# A nanobody against the helices and strand of an ABM domain-containing protein

The starting design is a 123-residue nanobody (VHH) that lies across a helical stretch and a neighboring strand of its target, an ABM domain-containing protein from Alphaproteobacteria.

Target sequence: MTTGSKAEVHVVAVLKARPGKGAALLEALEAIIPAVRREDGCIRYELTVDRADADRAVMLEVWRDEAALGRHETAAPFVSLAACFDELLAEPVALLKLQHRM

Starting design: QVQLQESGGGLVQAGGSLRLSCTTSGRTSGIQTHSWFRQAPGEEREFVGAIRVKDDYKDYADSVKGRFTISRDNAKNTFYLQMNSLKTEDTAVYYCAALVFDRSGIISMYIYWGQGTQVTVSS

This is the structural model for those sequences.
């Protein structure tokens, strides 16, 4: 069984709120964080906000492997948040799936 | 873009069964997750369940686990919600949704919705 940083998937997800929806977006993201952190394979799940733009939230994530990330993308917390994207977001979520190097 | 159309809703007695269909069209190759939601009058939209297209991994809301099953038929571009042991509290408009990833650059996530189908469970 291989464990460690090579199997881990780092994720950066950028969510840009519609004008006037910044607070609602942050509330929606905050609401799912405890449940996501309890998901099997969730190593890191942190909400940050662009210091230059309060409407740009960035999720910083680490998942044990791609299978864990895939289950997260199907699980109630994330799918329920995604159900609100049309109302909350000015543009589609932009996401990078990253390999840890150092 | 993806279009979704639900069908199969109707009136059913408690304890009965019903199967909903969600036919997908358009650029369906990008669908990562198909999901079902429901909304009763005066209530917020509620997650029912989802299926990952890649490997059919499924998750369900606790309120429907063991009673509802999601499946798919790729040849028909159709996803199903089999609802068994129905209860009056299952009465709602049911919506299907697709989460689509566009990978032409940085991954962009889109959500697409059907129009909904009414399910009414009578006592």
């Amino acid at each position: 069984m291989t464990t460690g940083s090579k199997a881990e998937v780092h994720v950066v997800a950028v969510l840009k709120a519609r004008p006037g929806k910044g607070a609602a977006l942050l509330e929606a993201l905050e609401a799912i964080i405890p449940a996501v952190r309890r998901e099997d394979g969730c190593i890191r799940y942190e909400l940050t906000v662009d210091r230059a733009d309060a409407d740009r939230a960035v999720m910083l994530e680490v998942w044990r492997d791609e299978a864990a990330l895939g289950r997260h993308e199907t699980a109630a917390p994330f799918v329920s948040l995604a159900a609100c994207f049309d109302e909350l977001l000015a543009e589609p979520v932009a996401l990078l799936k990253l390999q840890h190097r150092m | 873009q993806v279009q979704l159309q639900e069908s199969g809703g109707g009136l059913v007695q408690a304890g009965g069964s019903l199967r909903l269909s969600c036919t997908t069209s358009g650029r369906t190759s990008g669908i990562q997750t198909h999901s079902w939601f429901r909304q009763a009058p005066g209530e917020e939209r509620e997650f029912v369940g989802a299926i990952r297209v890649k490997d059919d991994y499924k998750d369900y809301a606790d309120s429907v686990k063991g009673r509802f099953t999601i499946s798919r038929d790729n040849a028909k571009n159709t996803f199903y919600l089999q609802m068994n042991s129905l209860k009056t509290e299952d009465t709602a408009v049911y919506y299907c949704a697709a989460l689509v990833f566009d990978r032409s650059g940085i991954i962009s996530m889109y959500i697409y919705w059907g129009q909904g189908t009414q399910v009414t469970v009578s006592s």

The binder's framework residues F37, F47 and W113 cover the target helix from A76 to A83, while CDR1 and CDR2 gather around target T74. CDR3 runs along the strand, where the backbones of binder I107 and M109 hydrogen-bond to those of target L95 and V93. Numbering is sequential along each chain, and every residue named here between 66 and 97 belongs to the target.

All structures and binding outcomes described here are computed predictions, not measurements. Each mutant is made from, and compared with, the best design so far, called the reference.

## CDR1 against the helices

T33Y puts a large aromatic ring in place of a CDR1 threonine that rests against target T74. The mutation is expected to weaken binding greatly. The tyrosine leaves T74 and lies against target E73 and V79 instead, which suggests that this spot suits a short side chain and cannot comfortably hold a ring.

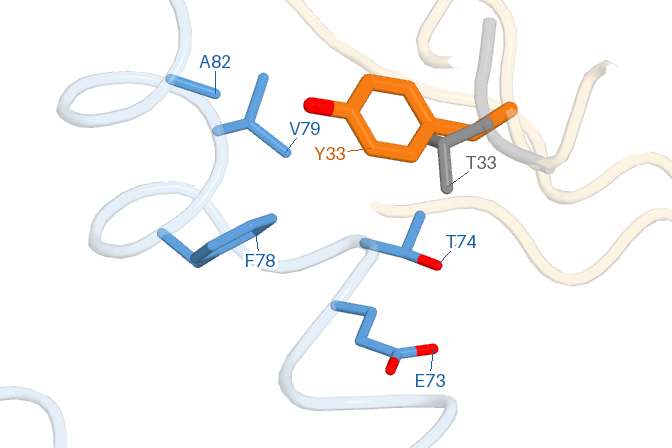
T33Y near target E73, T74 and V79, with the old side chain in gray, the new one in orange and target residues in blue. These views use one predicted model apiece and draw its polar contacts as dashes; the description keeps to bonds found in a majority of the models.

S35K changes a serine that only grazes target V79. Taken on its own, it appears in the prediction to disfavor binding strongly. The lysine cannot be placed reliably, so its contacts are unknown. A long, charged side chain may be hard to accommodate beside the nonpolar valine.

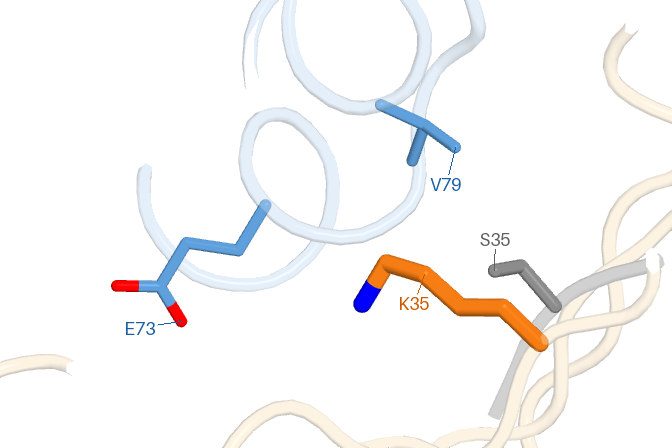
S35K with target E73 and V79.

## CDR3 between helix and strand

M109L alters a methionine that touches target F78 on the helix and V93 and L95 on the strand. Predicted binding after M109L is, tentatively, unchanged. The leucine keeps F78 and the backbone hydrogen bond to V93, and trades the side-chain contacts on the strand for target F85. One hydrophobic arrangement seems about as good as the other, and the reference retains methionine.

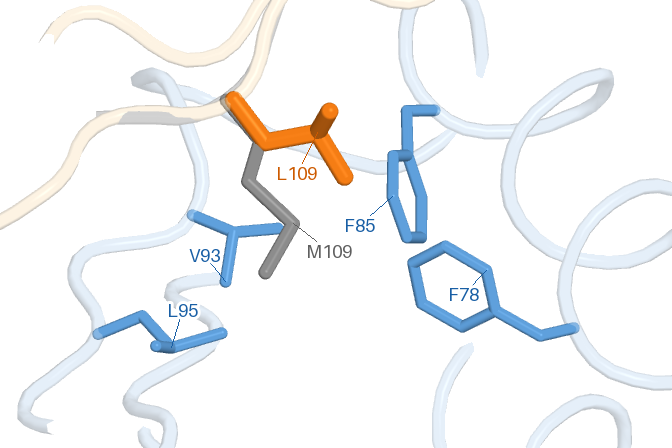
M109L among target F78, F85, V93 and L95.

F101N exchanges a ring lying against target E73 for a small amide. Under F101N, the interface is predicted to become weaker. The asparagine finds no lasting contact, and binder M109 loses touch with target L95. Binder Q32 now meets E73 and hydrogen-bonds to it, but this apparently does not make up for the missing ring.

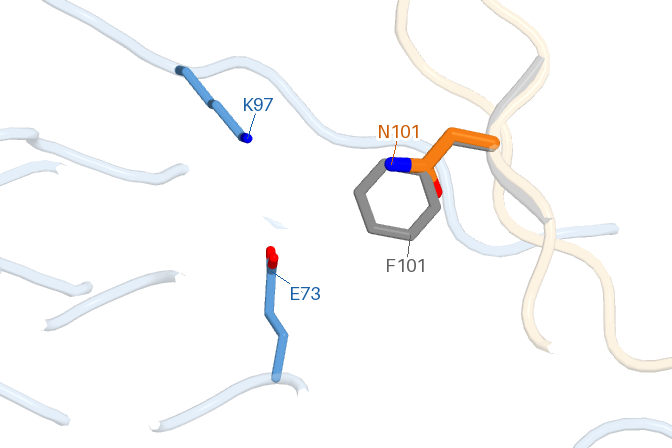
F101N with target E73 and K97.

## CDR2 at the turn between helices

D59I replaces an aspartate that touches target A75 and hydrogen-bonds to the backbone of A76. Relative to the reference, it makes the modelled interaction much weaker. The isoleucine contacts target T74, and binder R52 loses its packing against G70. The lost hydrogen bond is the likely cause: backbone amides at the start of a helix welcome an acceptor, and isoleucine offers none.

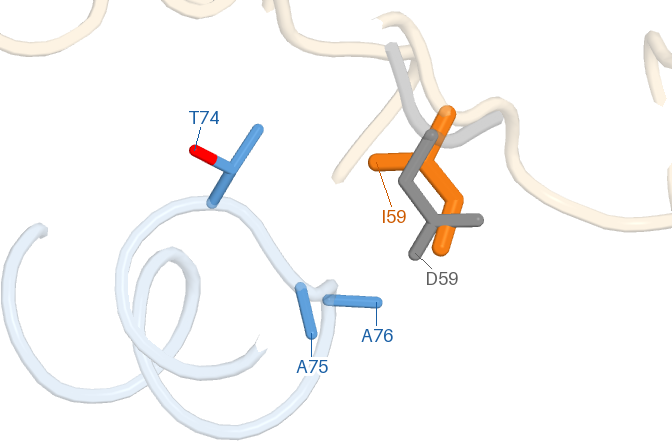
D59I beside target T74, A75 and A76.

Y57S removes a ring that leans on target R71 and T74. It is expected to leave binding about as it is. The serine just brushes T74, binder R52 loses its hydrogen bond to the target G70 backbone, and binder T33 gains one to the E73 backbone. Either the ring contributes little or these changes offset one another.

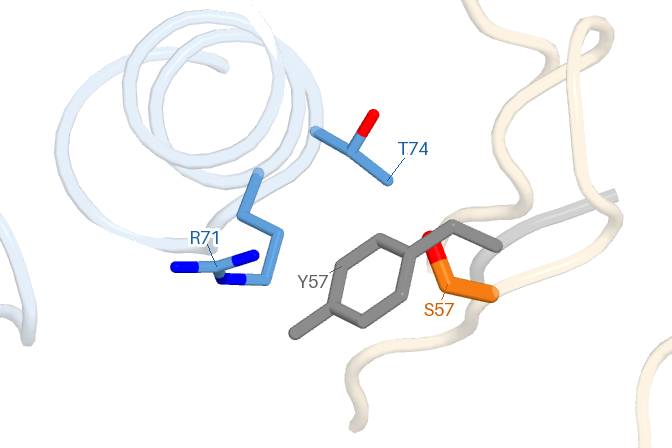
Y57S with target R71 and T74.

## The bases of CDR3 and CDR1

I111R brings a charge to a CDR3 position where isoleucine sits against target A82. Taken on its own, it appears to disfavor binding heavily in the model. The arginine still touches A82, but elsewhere binder D59 loses its hydrogen bond to target A76. That loss may contribute, as may the cost of holding a charge against a nonpolar patch.

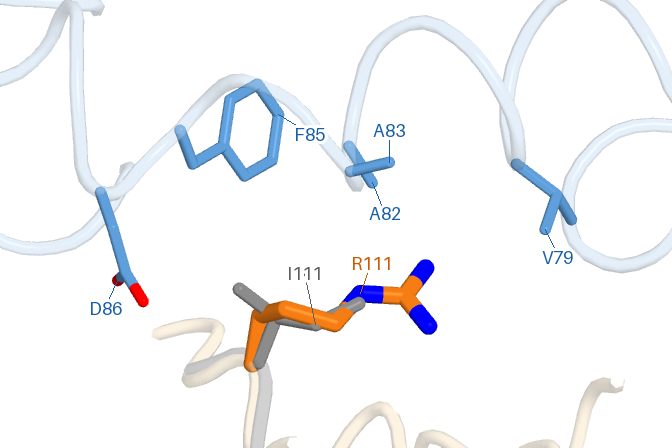
I111R near target V79, A82, A83, F85 and D86.

L99I swaps a CDR3 leucine in contact with target F78 for its isomer. Predicted binding after L99I is, tentatively, improved, and this mutant replaces the starting design as the reference. The isoleucine rests on target V79, and binder F101 gains contact with target L95, although the hydrogen bond from binder R52 to G70 disappears. Branching nearer the backbone may help CDR3 settle between helix and strand.

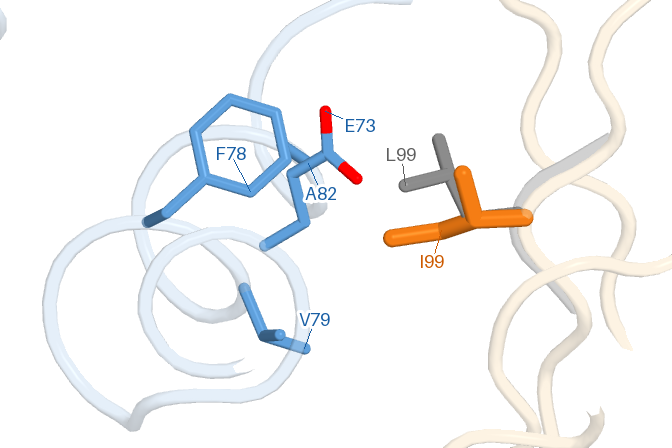
L99I with target E73, F78, V79 and A82.

H34M changes a CDR1 histidine that has no persistent contact with the target. Under H34M, the interface is predicted to become neither stronger nor weaker. The methionine also makes no lasting contact, which probably explains the indifference. A new hydrogen bond from binder R45 to the target A83 backbone brings no evident gain, and the mutation is not kept.

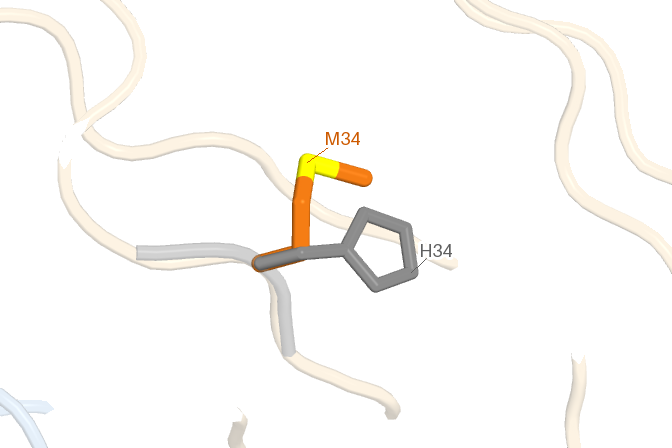
H34M, with no target residue close enough to be drawn.

## CDR3 along the strand and the adjoining helix

S108L enlarges a serine that lightly touches target P92 and V93. Relative to the reference, it makes the computed interaction stronger, so the reference becomes L99I+S108L. The leucine lies against target A94, taking over that contact from binder I106, while binder I99 eases away from V79. A larger nonpolar side chain plausibly covers this part of the strand better than serine does.

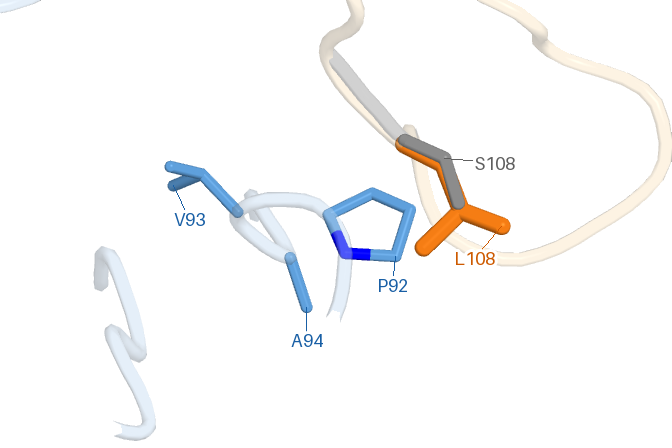
S108L along target P92, V93 and A94.

F101Y adds a hydroxyl to the ring that now touches both E73 and L95 of the target. It is expected to leave binding much as it is. The tyrosine hydrogen-bonds to target E73 and K97 and lies against L95 and K97, and binder R103 is no longer close to the like charge of K97. The new bonds may only repay the cost of taking polar groups out of water. Phenylalanine stays.

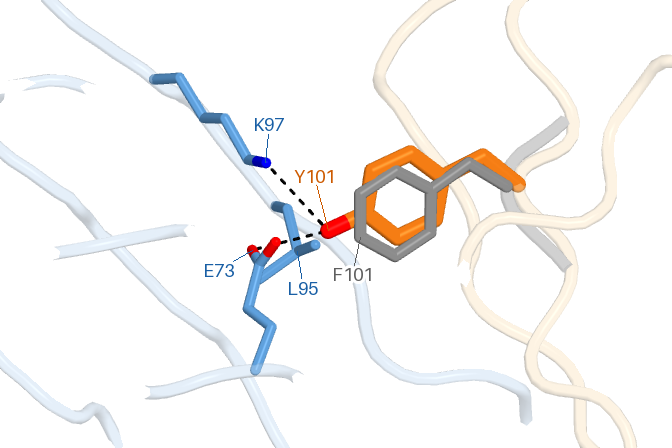
F101Y with target E73, L95 and K97.

I99Y puts a ring where the reference isoleucine only skims target E73, F78, V79 and A82. Taken on its own, it is predicted to disfavor binding. The tyrosine contacts V79 and A82 and hydrogen-bonds to the V79 backbone, while binder I111 reaches target F85 and binder R52 regains its bond to G70. However, binder F101 parts from L95, and a salt bridge that the reference makes between binder K54 and target E66 is lost. The extra bulk may shift the binder at the expense of these contacts.

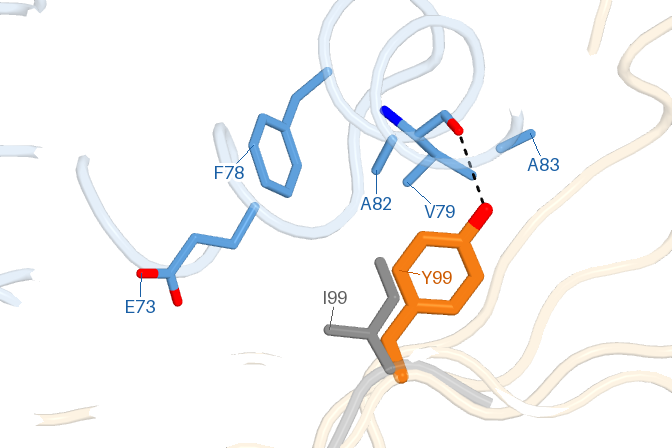
I99Y among target E73, F78, V79, A82 and A83.

## CDR2 over target G70 to T74

Y57W enlarges the aromatic residue covering target R71 and T74. Predicted binding after Y57W is, tentatively, about the same, and the mutation is not adopted. The tryptophan keeps both contacts and adds A75, and binder T33 forms a hydrogen bond to T74. With serine tolerated earlier and tryptophan now, side-chain size seems to matter little here.

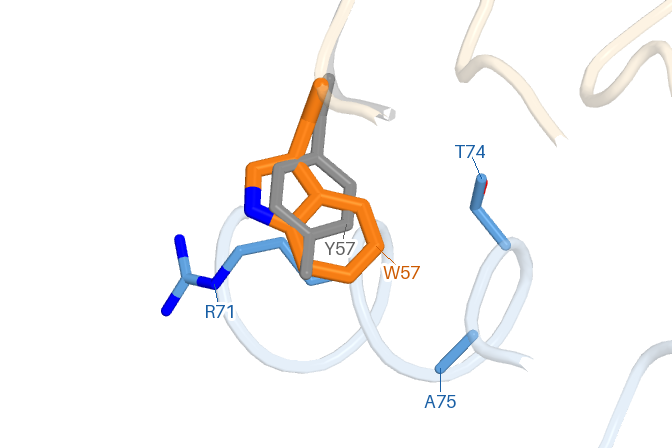
Y57W over target R71, T74 and A75.

R52L takes the charge from a side chain lying along target G70 and T74. Under R52L, the modelled interface becomes neither stronger nor weaker, so arginine remains. The leucine touches the same residues, suggesting that the arginine serves mainly through its hydrocarbon stem. Elsewhere, binder Q32 gains a hydrogen bond to target E73, and binder F101 loses contact with L95.

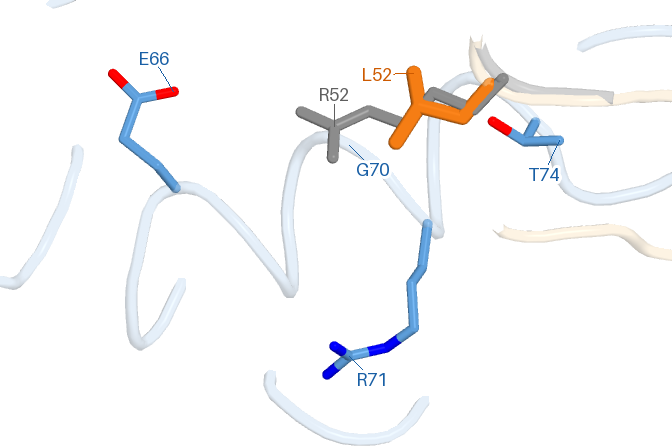
R52L near target E66, G70, R71 and T74.

## The flanks of the strand pairing

I106E places an acid where a CDR3 isoleucine meets target L95 and L96. Relative to the reference, it makes the predicted interaction weaker. The glutamate gives up both leucines for a glancing contact with A94, and the salt bridge from binder K54 to target E66 is lost. A carboxylate is probably a poor partner for this hydrophobic stretch.

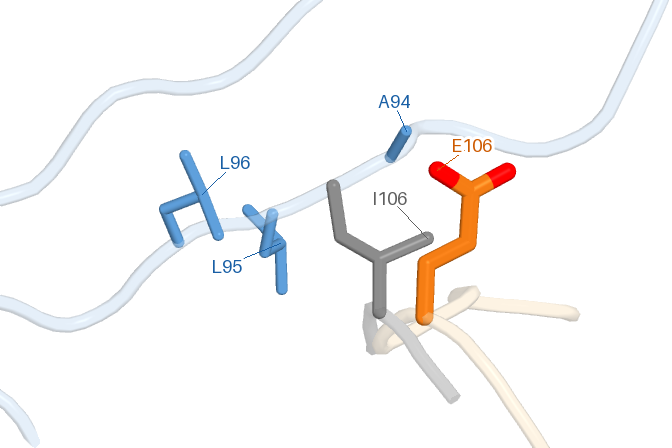
I106E beside target A94, L95 and L96.

Y110P replaces a tyrosine that rests against target P92. It is expected to weaken binding severely. The proline still touches P92, but binder F101 loses target E73 and L95, and binder D59 loses A75. The bond from binder R52 to G70 and the contact of binder I106 with A94 return. Such scattered changes suggest that proline, by constraining the backbone next to the paired M109, alters how the whole binder sits.

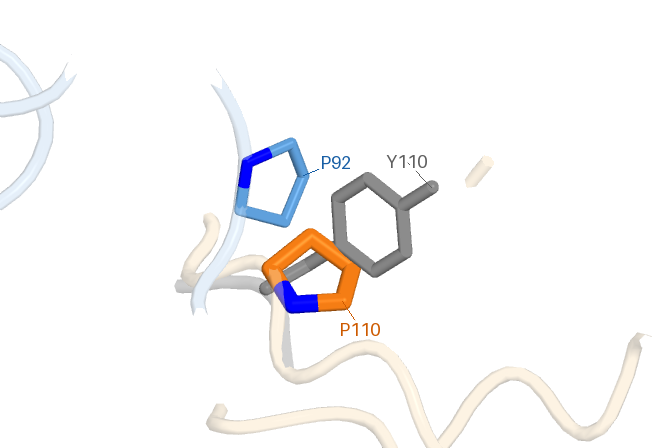
Y110P with target P92.

## Along the helical face

A50G removes a CDR2 methyl group that touches target T74. Taken on its own, it appears binding-neutral in the prediction and is not carried forward. The glycine makes only faint contact with T74, so the methyl seems to add little, perhaps because binder T33, R52 and Y57 also surround that threonine.

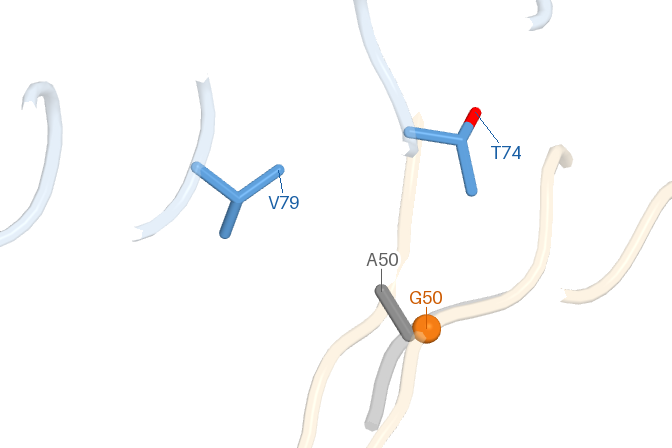
A50G with target T74 and V79.

I111R, this time made in the L99I+S108L reference, again replaces the isoleucine against target A82. Predicted binding after I111R is, tentatively, much reduced. The arginine touches A82 and A83, hydrogen-bonds to the A82 backbone and forms a salt bridge with target D86. These favorable-looking contacts do not explain the outcome. Since arginine fares badly in both backgrounds, the loss of a compact hydrophobic side chain is a plausible common cause.

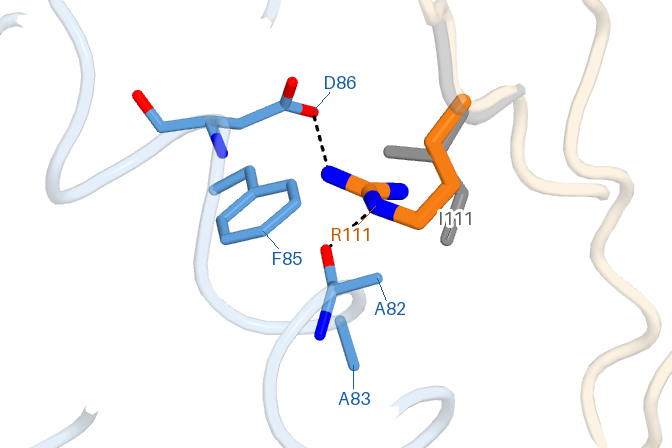
I111R near target A82, A83, F85 and D86.

## The interface as a whole

The best design is L99I+S108L. It is predicted to bind far better than the starting design, and its interface is modelled with confidence.

Final design: QVQLQESGGGLVQAGGSLRLSCTTSGRTSGIQTHSWFRQAPGEEREFVGAIRVKDDYKDYADSVKGRFTISRDNAKNTFYLQMNSLKTEDTAVYYCAAIVFDRSGIILMYIYWGQGTQVTVSS

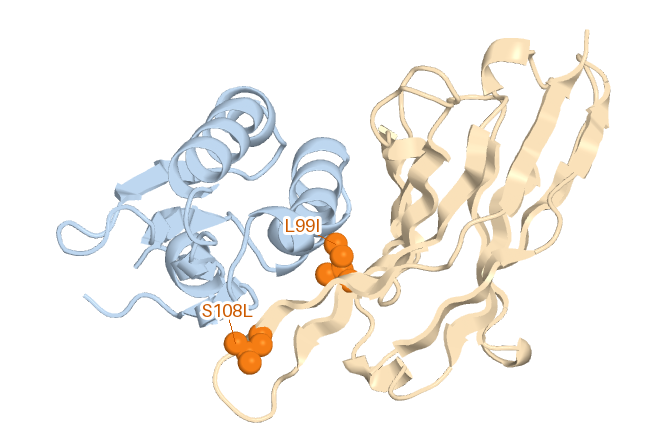
The whole final complex, with the target in pale blue, the binder in pale orange and the side chains of L99I+S108L as orange spheres.

The predictions favor a largely hydrophobic CDR3 whose backbone pairs with target V93 and L95. On the binder, they prefer isoleucine to an acid at 106, leucine to serine at 108, and isoleucine to arginine at 111, while methionine and leucine both serve at 109. Position 101 does well with an aromatic ring, with or without a hydroxyl. Position 99 is sensitive to shape, with isoleucine ahead of both leucine and tyrosine.

Against the helices, the predictions favor small residues at binder positions 33 and 35, and an aspartate at 59 to accept a hydrogen bond from the target A76 backbone. Binder positions 34, 50, 52 and 57 tolerate the substitutions tried. Framework residues F37, F47 and W113 cover the helix in both the starting and final designs, though no mutant tests them.

The changes to avoid, by these predictions, are bulky rings at binder positions 33 and 99, a long cation at 35 or 111, an acid at 106, proline at 110, and loss of the acceptor at 59 or the ring at 101. Added hydrogen bonds and salt bridges do not by themselves improve computed binding here, and both gains come from aliphatic side chains in CDR3.